# Fitting a minibinder to a PIN-family toxin

The site on this target, a PIN-family toxin component from a Verrucomicrobiota toxin-antitoxin system, poses a mixed chemical problem. Aromatic and small nonpolar side chains lie among several arginines, so a partner has to cover greasy surface while accommodating positive charge.

Target sequence: MIPVVVDCNVVMAACGWRSEPYFCLVAMARRQVRAFITERIEEECRRVARRMEADRIFTRSPWPMLNWYLAACDRVQASPVGKRRSRDASDDEYLACALAAKADLVVSRDPDLLALEKPFGISIVTPRQLLSRLSFDG

Starting binder, 63 residues: MFREELYELMEKFAEINEDNAFDIFDEGYELADKYYPKMDEEDKEEFDEFQDAVGRVMVKFMK

Predicted starting complex, target first:
Amino acid sequence: MIPVVVDCNVVMAACGWRSEPYFCLVAMARRQVRAFITERIEEECRRVARRMEADRIFTRSPWPMLNWYLAACDRVQASPVGKRRSRDASDDEYLACALAAKADLVVSRDPDLLALEKPFGISIVTPRQLLSRLSFDG
Amino acid sequence: MFREELYELMEKFAEINEDNAFDIFDEGYELADKYYPKMDEEDKEEFDEFQDAVGRVMVKFMK
Repeated sequence: MIPVVVDCNVVMAACGWRSEPYFCLVAMARRQVRAFITERIEEECRRVARRMEADRIFTRSPWPMLNWYLAACDRVQASPVGKRRSRDASDDEYLACALAAKADLVVSRDPDLLALEKPFGISIVTPRQLLSRLSFDG
Repeated sequence: MFREELYELMEKFAEINEDNAFDIFDEGYELADKYYPKMDEEDKEEFDEFQDAVGRVMVKFMK
């Protein structure tokens, strides 16, 4: 199983639509990946889901998928990554989570994260790139 | 019809196991893709409760 950290916006896309983000979570259910979170990431996921639901972005309830995903994740305690930080505090939390979990991959579509060149030795990949790694060899 | 397909899926849920749990969950979303915009509020609640129940069992098999 490949240890990964999944960006909140990828999780939201997975909750609302059966697209590439959704199939990343399929890979988790099929035990191809092992997703890790921190308490702060979980809190952010719930907050964003409530906001998107209030804004009527979802066409169906996000909660069955989100509840499953959050319950299935392995939890870690993450330390701050020090001075080398993204301009977005939640981006730093994904890197801290990956370091604590010894995960080599963060799954994201955020251009600011994707523009980083292997921060701390961690690869930032899109949902499509993750699926390509899993499907073509496996 | 939505109710017939939902009841068929509920029959599969009665025999849920480690090997089919996610397939049942995924089939629920295929059903939602077809019918969810057409459901009234009571049907949406029933479907959401069912889908959440599948997810809870699925987690038990993953842990």

The binder meets the site mainly with its second and third helices. Every structure and binding outcome here is a computed prediction, and none is measured. Each trial alters the parent sequence, meaning the best design up to that point.

## Trial 1: E30S

Binder Glu30, in helix 2, forms a salt bridge with target Arg18. Predicted binding strength for E30S seems level with the parent sequence, which stays. Serine only grazes Arg18. The bridge may be expendable because binder Asp26 and Asp33 also pair with that arginine.

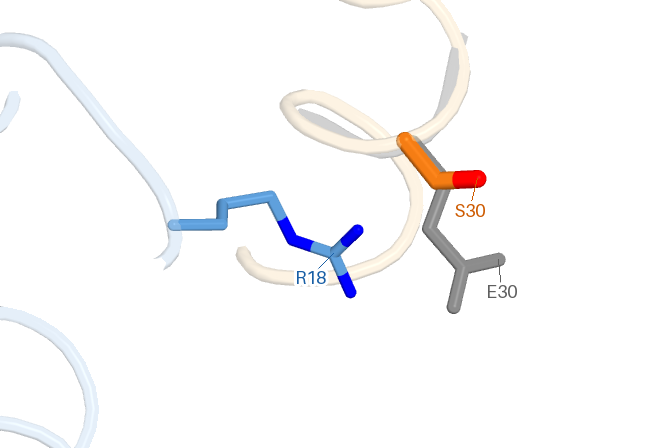
E30S beside target Arg18, with the old side chain gray, the new one orange and target residues blue. The close-ups each come from a single predicted structure, whose polar contacts are dashed; the description keeps to bonds found in a majority of the models.

## Trial 2: D33G

Binder Asp33, a turn further along, bridges target Arg18 and Arg60. With D33G, predicted binding improves, and the variant becomes the parent sequence.

Glycine just brushes Arg60, but other contacts rearrange. Binder Tyr29 moves its hydrogen bond from the backbone of target Met65 to that of Ala14, binder Phe25 reaches target Pro64, and binder Asp23 pairs with target Arg30. Removing the side chain may let the helix settle more favorably.

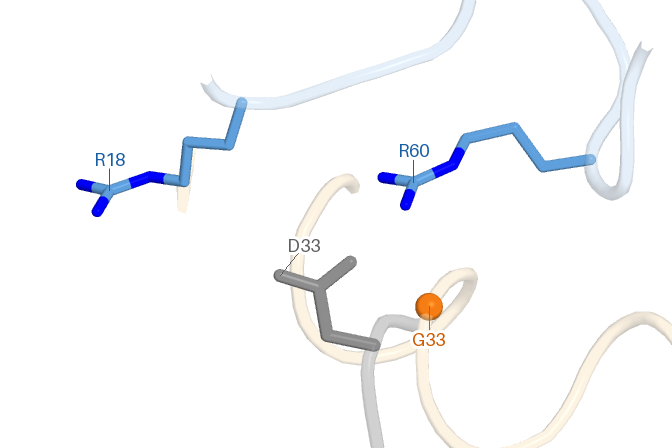
D33G with target Arg18 and Arg60.

## Trial 3: Y29R

Binder Tyr29 hydrogen-bonds to the backbone of target Ala14, Cys15 and Trp17 and lies against Arg18, Tyr22 and Arg60. Y29R is predicted to strongly disfavor complex formation and is dropped. Arginine keeps some backbone bonds but loses Trp17 and brings positive charge close to Arg60. Repulsion and the missing ring probably both matter.

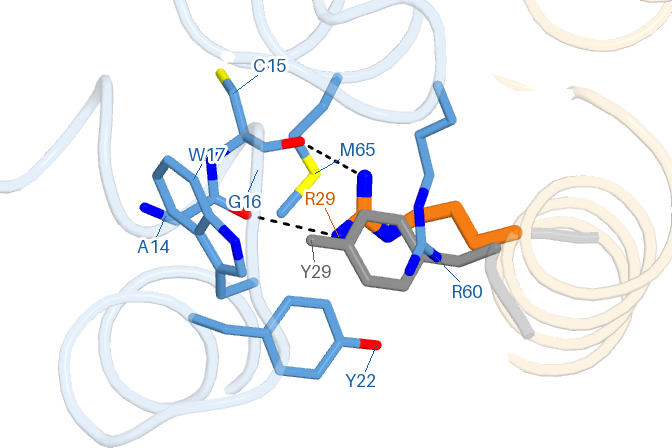
Y29R among target Ala14, Cys15, Trp17, Tyr22, Arg60 and Met65.

## Trial 4: D48T

Binder Asp48, in helix 3, only skims target Ser61 and Pro64. Versus the parent sequence, D48T is predicted to bind far worse, and Asp48 stays. The variant cannot be placed reliably on the target, and such slight original contacts do not explain why.

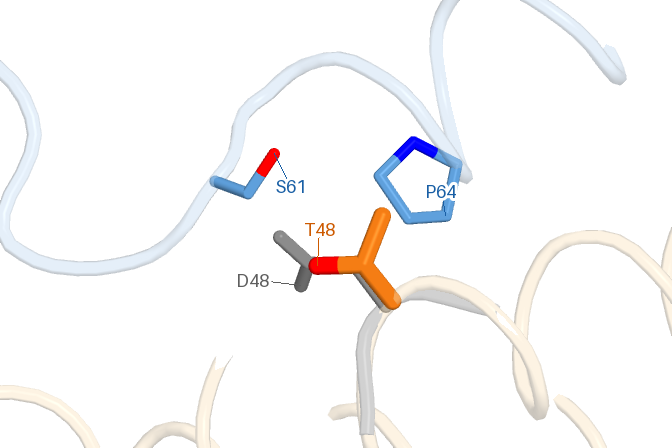
D48T laid onto the earlier pose, near target Ser61 and Pro64.

## Trial 5: D23G, F25Q and F61E

Binder Asp23 pairs with target Arg30, Phe25 covers target Pro64 and Met65, and the backbone of Phe61 bonds to target Arg31. The computed outcome is a large loss, so the set is discarded. No dependable pose emerges. Making two aromatic residues polar could weaken both interface and fold, though no substitution is isolated.

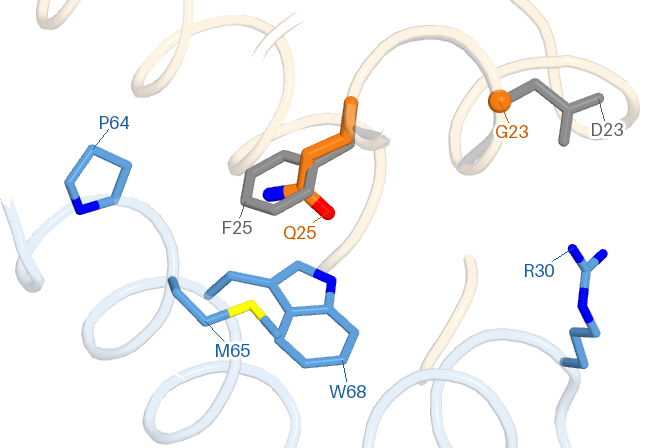
F25Q and D23G laid onto the earlier pose, with target Arg30, Pro64, Met65 and Trp68.

## Trial 6: F25W, V59K and M62D

Besides Phe25, this changes two helix 3 residues: Val59, against target Trp68, Ala71 and Ala72, and Met62, against target Met28, Ala29, Trp68 and Ala72. The trio leaves a far weaker predicted binder and is not kept. Its placement is uncertain. Burying two charges on a nonpolar patch is a plausible cause, but the bulkier tryptophan may contribute.

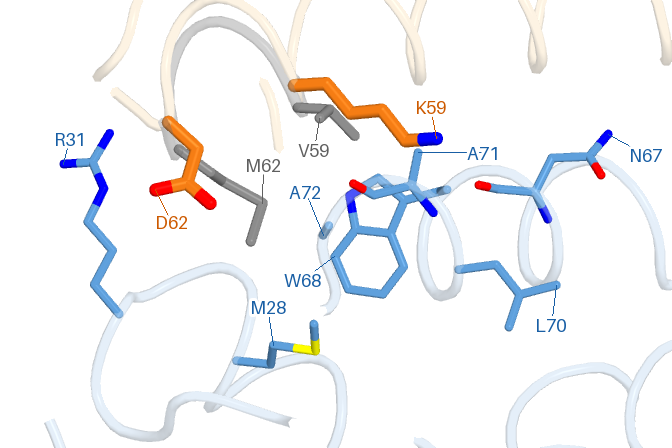
M62D and V59K laid onto the earlier pose, with target Met28, Trp68, Ala71 and Ala72.

## Trial 7: E18M, Y36F and K63H

Binder Glu18, in a loop, bridges target Arg31. Tyr36 rests on target Arg60 and Ser61, and the terminal Lys63 grazes target Ala71 and Ala72. Predicted binding seems much lower than for the parent sequence, which stands.

Met18 makes no steady contact, Phe36 shifts to target Thr59, and His63 stays marginal. Binder Tyr29 also loses its bonds to target Ala14 and Trp17, suggesting that the set unseats helix 2.

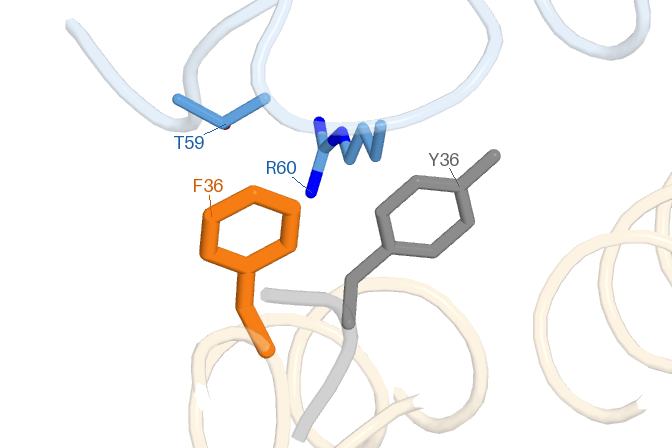
Y36F near target Thr59 and Arg60, with the old binder laid onto the new pose.

## Trial 8: M62R

Binder Met62, which spans target Met28, Ala29, Trp68 and Ala72, now changes alone. With M62R, predicted binding deteriorates, so methionine stays. Arg62 makes hydrogen bonds with target Arg31 and Ala72, but the nonpolar packing disappears, and binder Val59 loses Trp68 and Ala72. Polar bonds apparently cannot replace hydrophobic burial here.

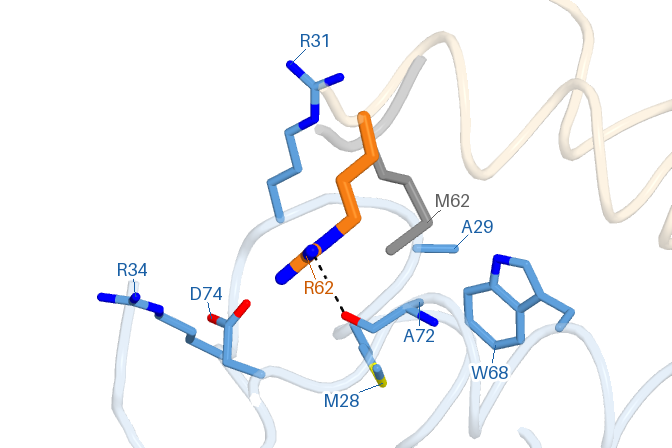
M62R among target Met28, Ala29, Arg31, Trp68 and Ala72.

## Trial 9: D26N, G33Q and K63S

Binder Asp26 bridges target Arg18 and hydrogen-bonds to Tyr22, while Gly33 and Lys63 make only glancing contact. The set is predicted to strongly disfavor complex formation and is dropped. No trustworthy pose results. Neutralizing position 26 or refilling the space at 33 could each be responsible.

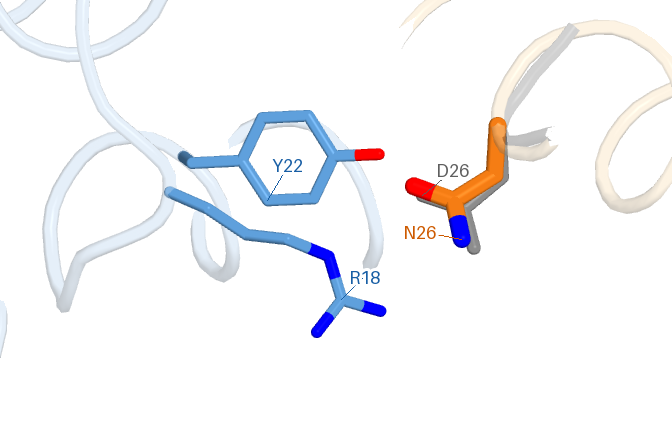
D26N laid onto the earlier pose, with target Arg18 and Tyr22.

## Trial 10: E18D, D26E and A32M

Binder Glu18 and Asp26 pair with target Arg31 and Arg18 respectively, and Ala32 sits against target Arg60. Versus the parent sequence, this variant is expected to bind far worse and is set aside. Both salt bridges survive and Met32 adds target Ser61, so the contacts offer little explanation.

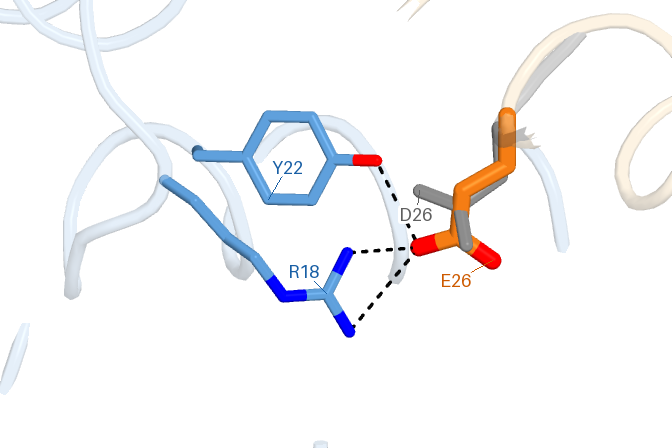
D26E with target Arg18 and Tyr22.

## Trial 11: E18R, E30D and D52G

Binder Glu18 and Glu30 bridge target Arg31 and Arg18, and Asp52 hydrogen-bonds to target Asn67. The modelled outcome is a large loss, leaving the parent sequence in place.

Asp30 keeps its bridge, but the binder's new Arg18 faces the like charge of target Arg31, and Gly52 cannot reach Asn67. Binder Tyr29 again loses target Ala14 and Trp17. Any of these could contribute.

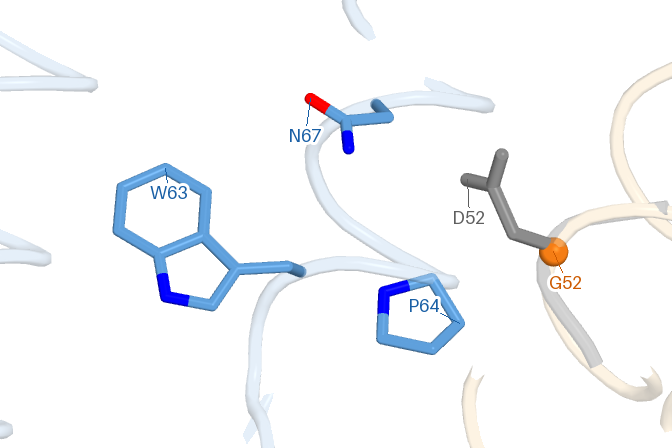
D52G near target Trp63, Pro64 and Asn67.

## Trial 12: F22L

Binder Phe22, early in helix 2, lies against target Val26 and Ala29. F22L makes a stronger predicted binder and becomes the parent sequence. Leucine contacts target Ala29 and Arg30, and binder Asp23 loses its bridge to that arginine. The smaller side chain may fit this helical surface better.

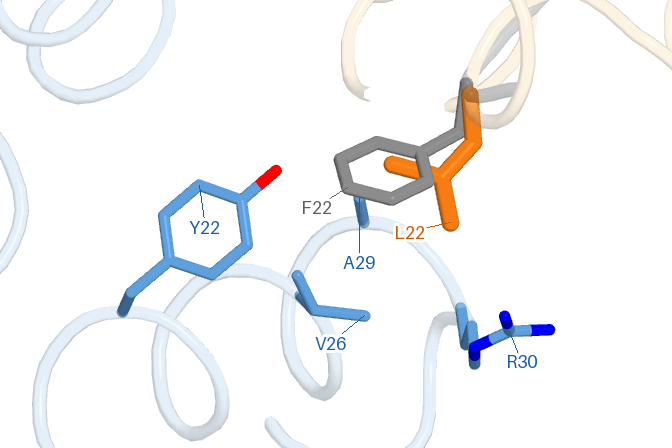
F22L with target Tyr22, Val26, Ala29 and Arg30.

## Trial 13: P37Q

Binder Pro37, late in helix 2, lightly contacts target Thr59. Predicted binding for P37Q seems level with the parent sequence, so it is not adopted here. Glutamine meets Thr59 more fully, but this peripheral contact appears to add little.

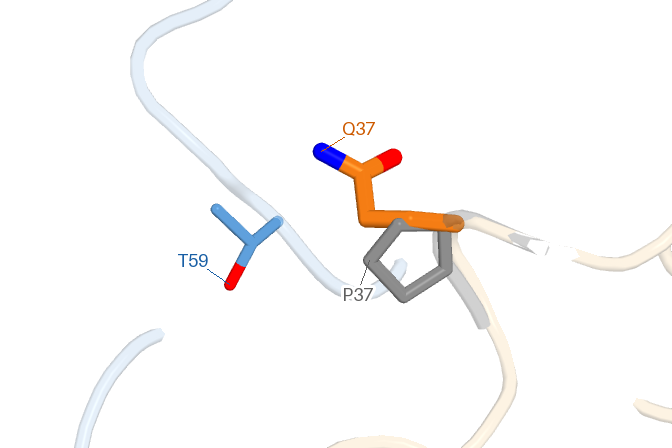
P37Q beside target Thr59.

## Trial 14: D26Q, Y36Q and V59I

Binder Asp26 engages target Arg18 and Tyr22, Tyr36 covers target Arg60 and Ser61, and Val59 meets target Trp68, Ala71 and Ala72. Predicted binding deteriorates sharply, and the set is discarded. The complex cannot be modelled with confidence. As in trial 9, position 26 loses its charge, which is suggestive but confounded by the other substitutions.

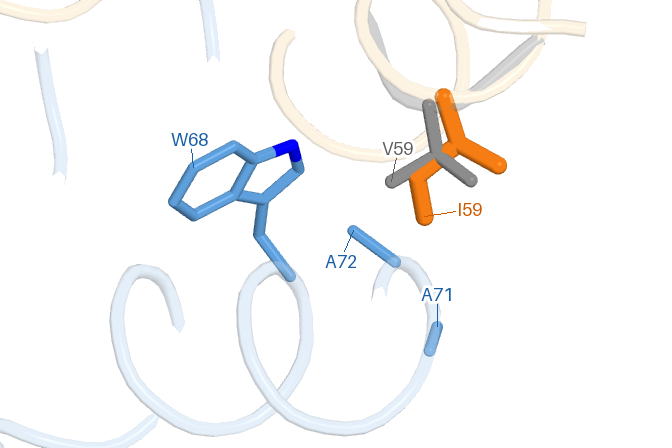
V59I with target Trp68, Ala71 and Ala72.

## Trial 15: L22Y, F25M and A32I

Binder Leu22 touches target Ala29 and Arg30, Phe25 covers target Pro64, Met65 and Trp68, and Ala32 meets target Arg60. The combination is predicted to strongly disfavor complex formation and is dropped. With no reliable pose, crowding at 22 or 32 and loss of the ring at 25 remain only possibilities.

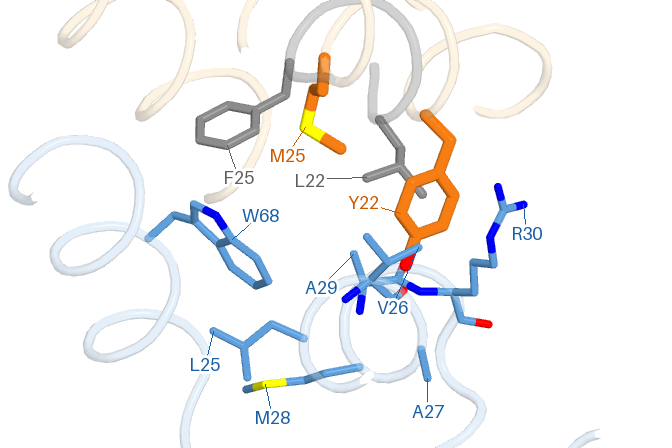
L22Y and F25M laid onto the earlier pose, with target Val26, Ala29, Arg30 and Trp68.

## Trial 16: D26E, P37Q and D52N

Binder Asp26 engages target Arg18 and Tyr22, Pro37 grazes target Thr59, and Asp52 bonds to target Asn67. Versus the parent sequence, this variant is predicted to bind better, and all three substitutions are kept.

Glu26 gives up the Arg18 bridge but lies against Tyr22, retaining that hydrogen bond. Gln37 meets Thr59, and Asn52 keeps Asn67 while adding target Pro64. Binder Tyr29 gains contacts with target Arg60 and Met65, while binder Glu18 loses its bridge. Closer packing may explain the gain, but no single substitution earns the credit: P37Q was neutral alone, and D26E also appeared in a losing set.

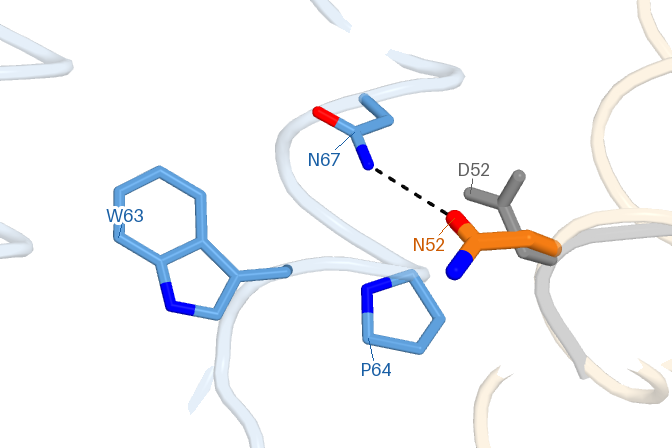
D52N with target Trp63, Pro64 and Asn67.

## The resulting design

The best design carries F22L, D26E, D33G, P37Q and D52N. It is predicted to bind far better than the start, with a confidently modelled interface.

Final sequence: MFREELYELMEKFAEINEDNALDIFEEGYELAGKYYQKMDEEDKEEFDEFQNAVGRVMVKFMK

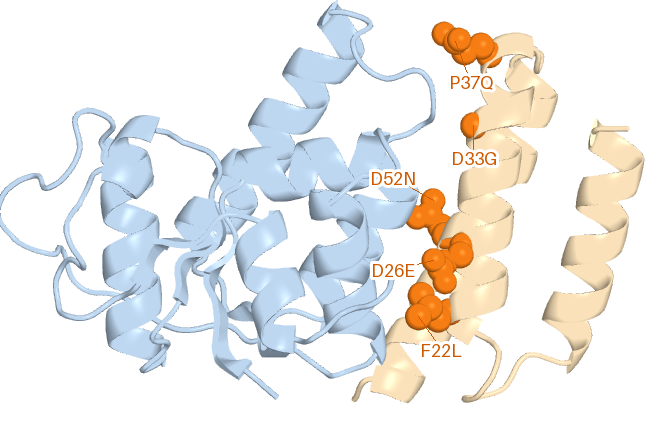
The final complex, with the target pale blue, the binder pale orange and side chains that differ from the start as orange spheres.

## What this target wants

The predictions favor a tyrosine at binder position 29, bonded to the target backbone around Ala14 and Trp17, and a methionine at 62 on the nonpolar patch around target Trp68. Arginine suits neither position. Binder Phe25, Met58 and Val59 extend that hydrophobic cover, although none was tested alone.

Smaller side chains are favored at two places: leucine over phenylalanine at 22, and glycine over aspartate at 33. With less certainty, the predictions favor an acid at 26 beside target Tyr22, tyrosine at 36 against target Arg60, alanine at 32, and a hydrogen-bonding side chain at 52 for target Asn67. Asp48 is worth keeping, for reasons the contacts do not reveal.

Several salt bridges disappear as predicted binding improves, so fit seems to matter more than pairing every arginine. The predictions argue against placing positive charge beside those arginines or burying charge on the nonpolar patch.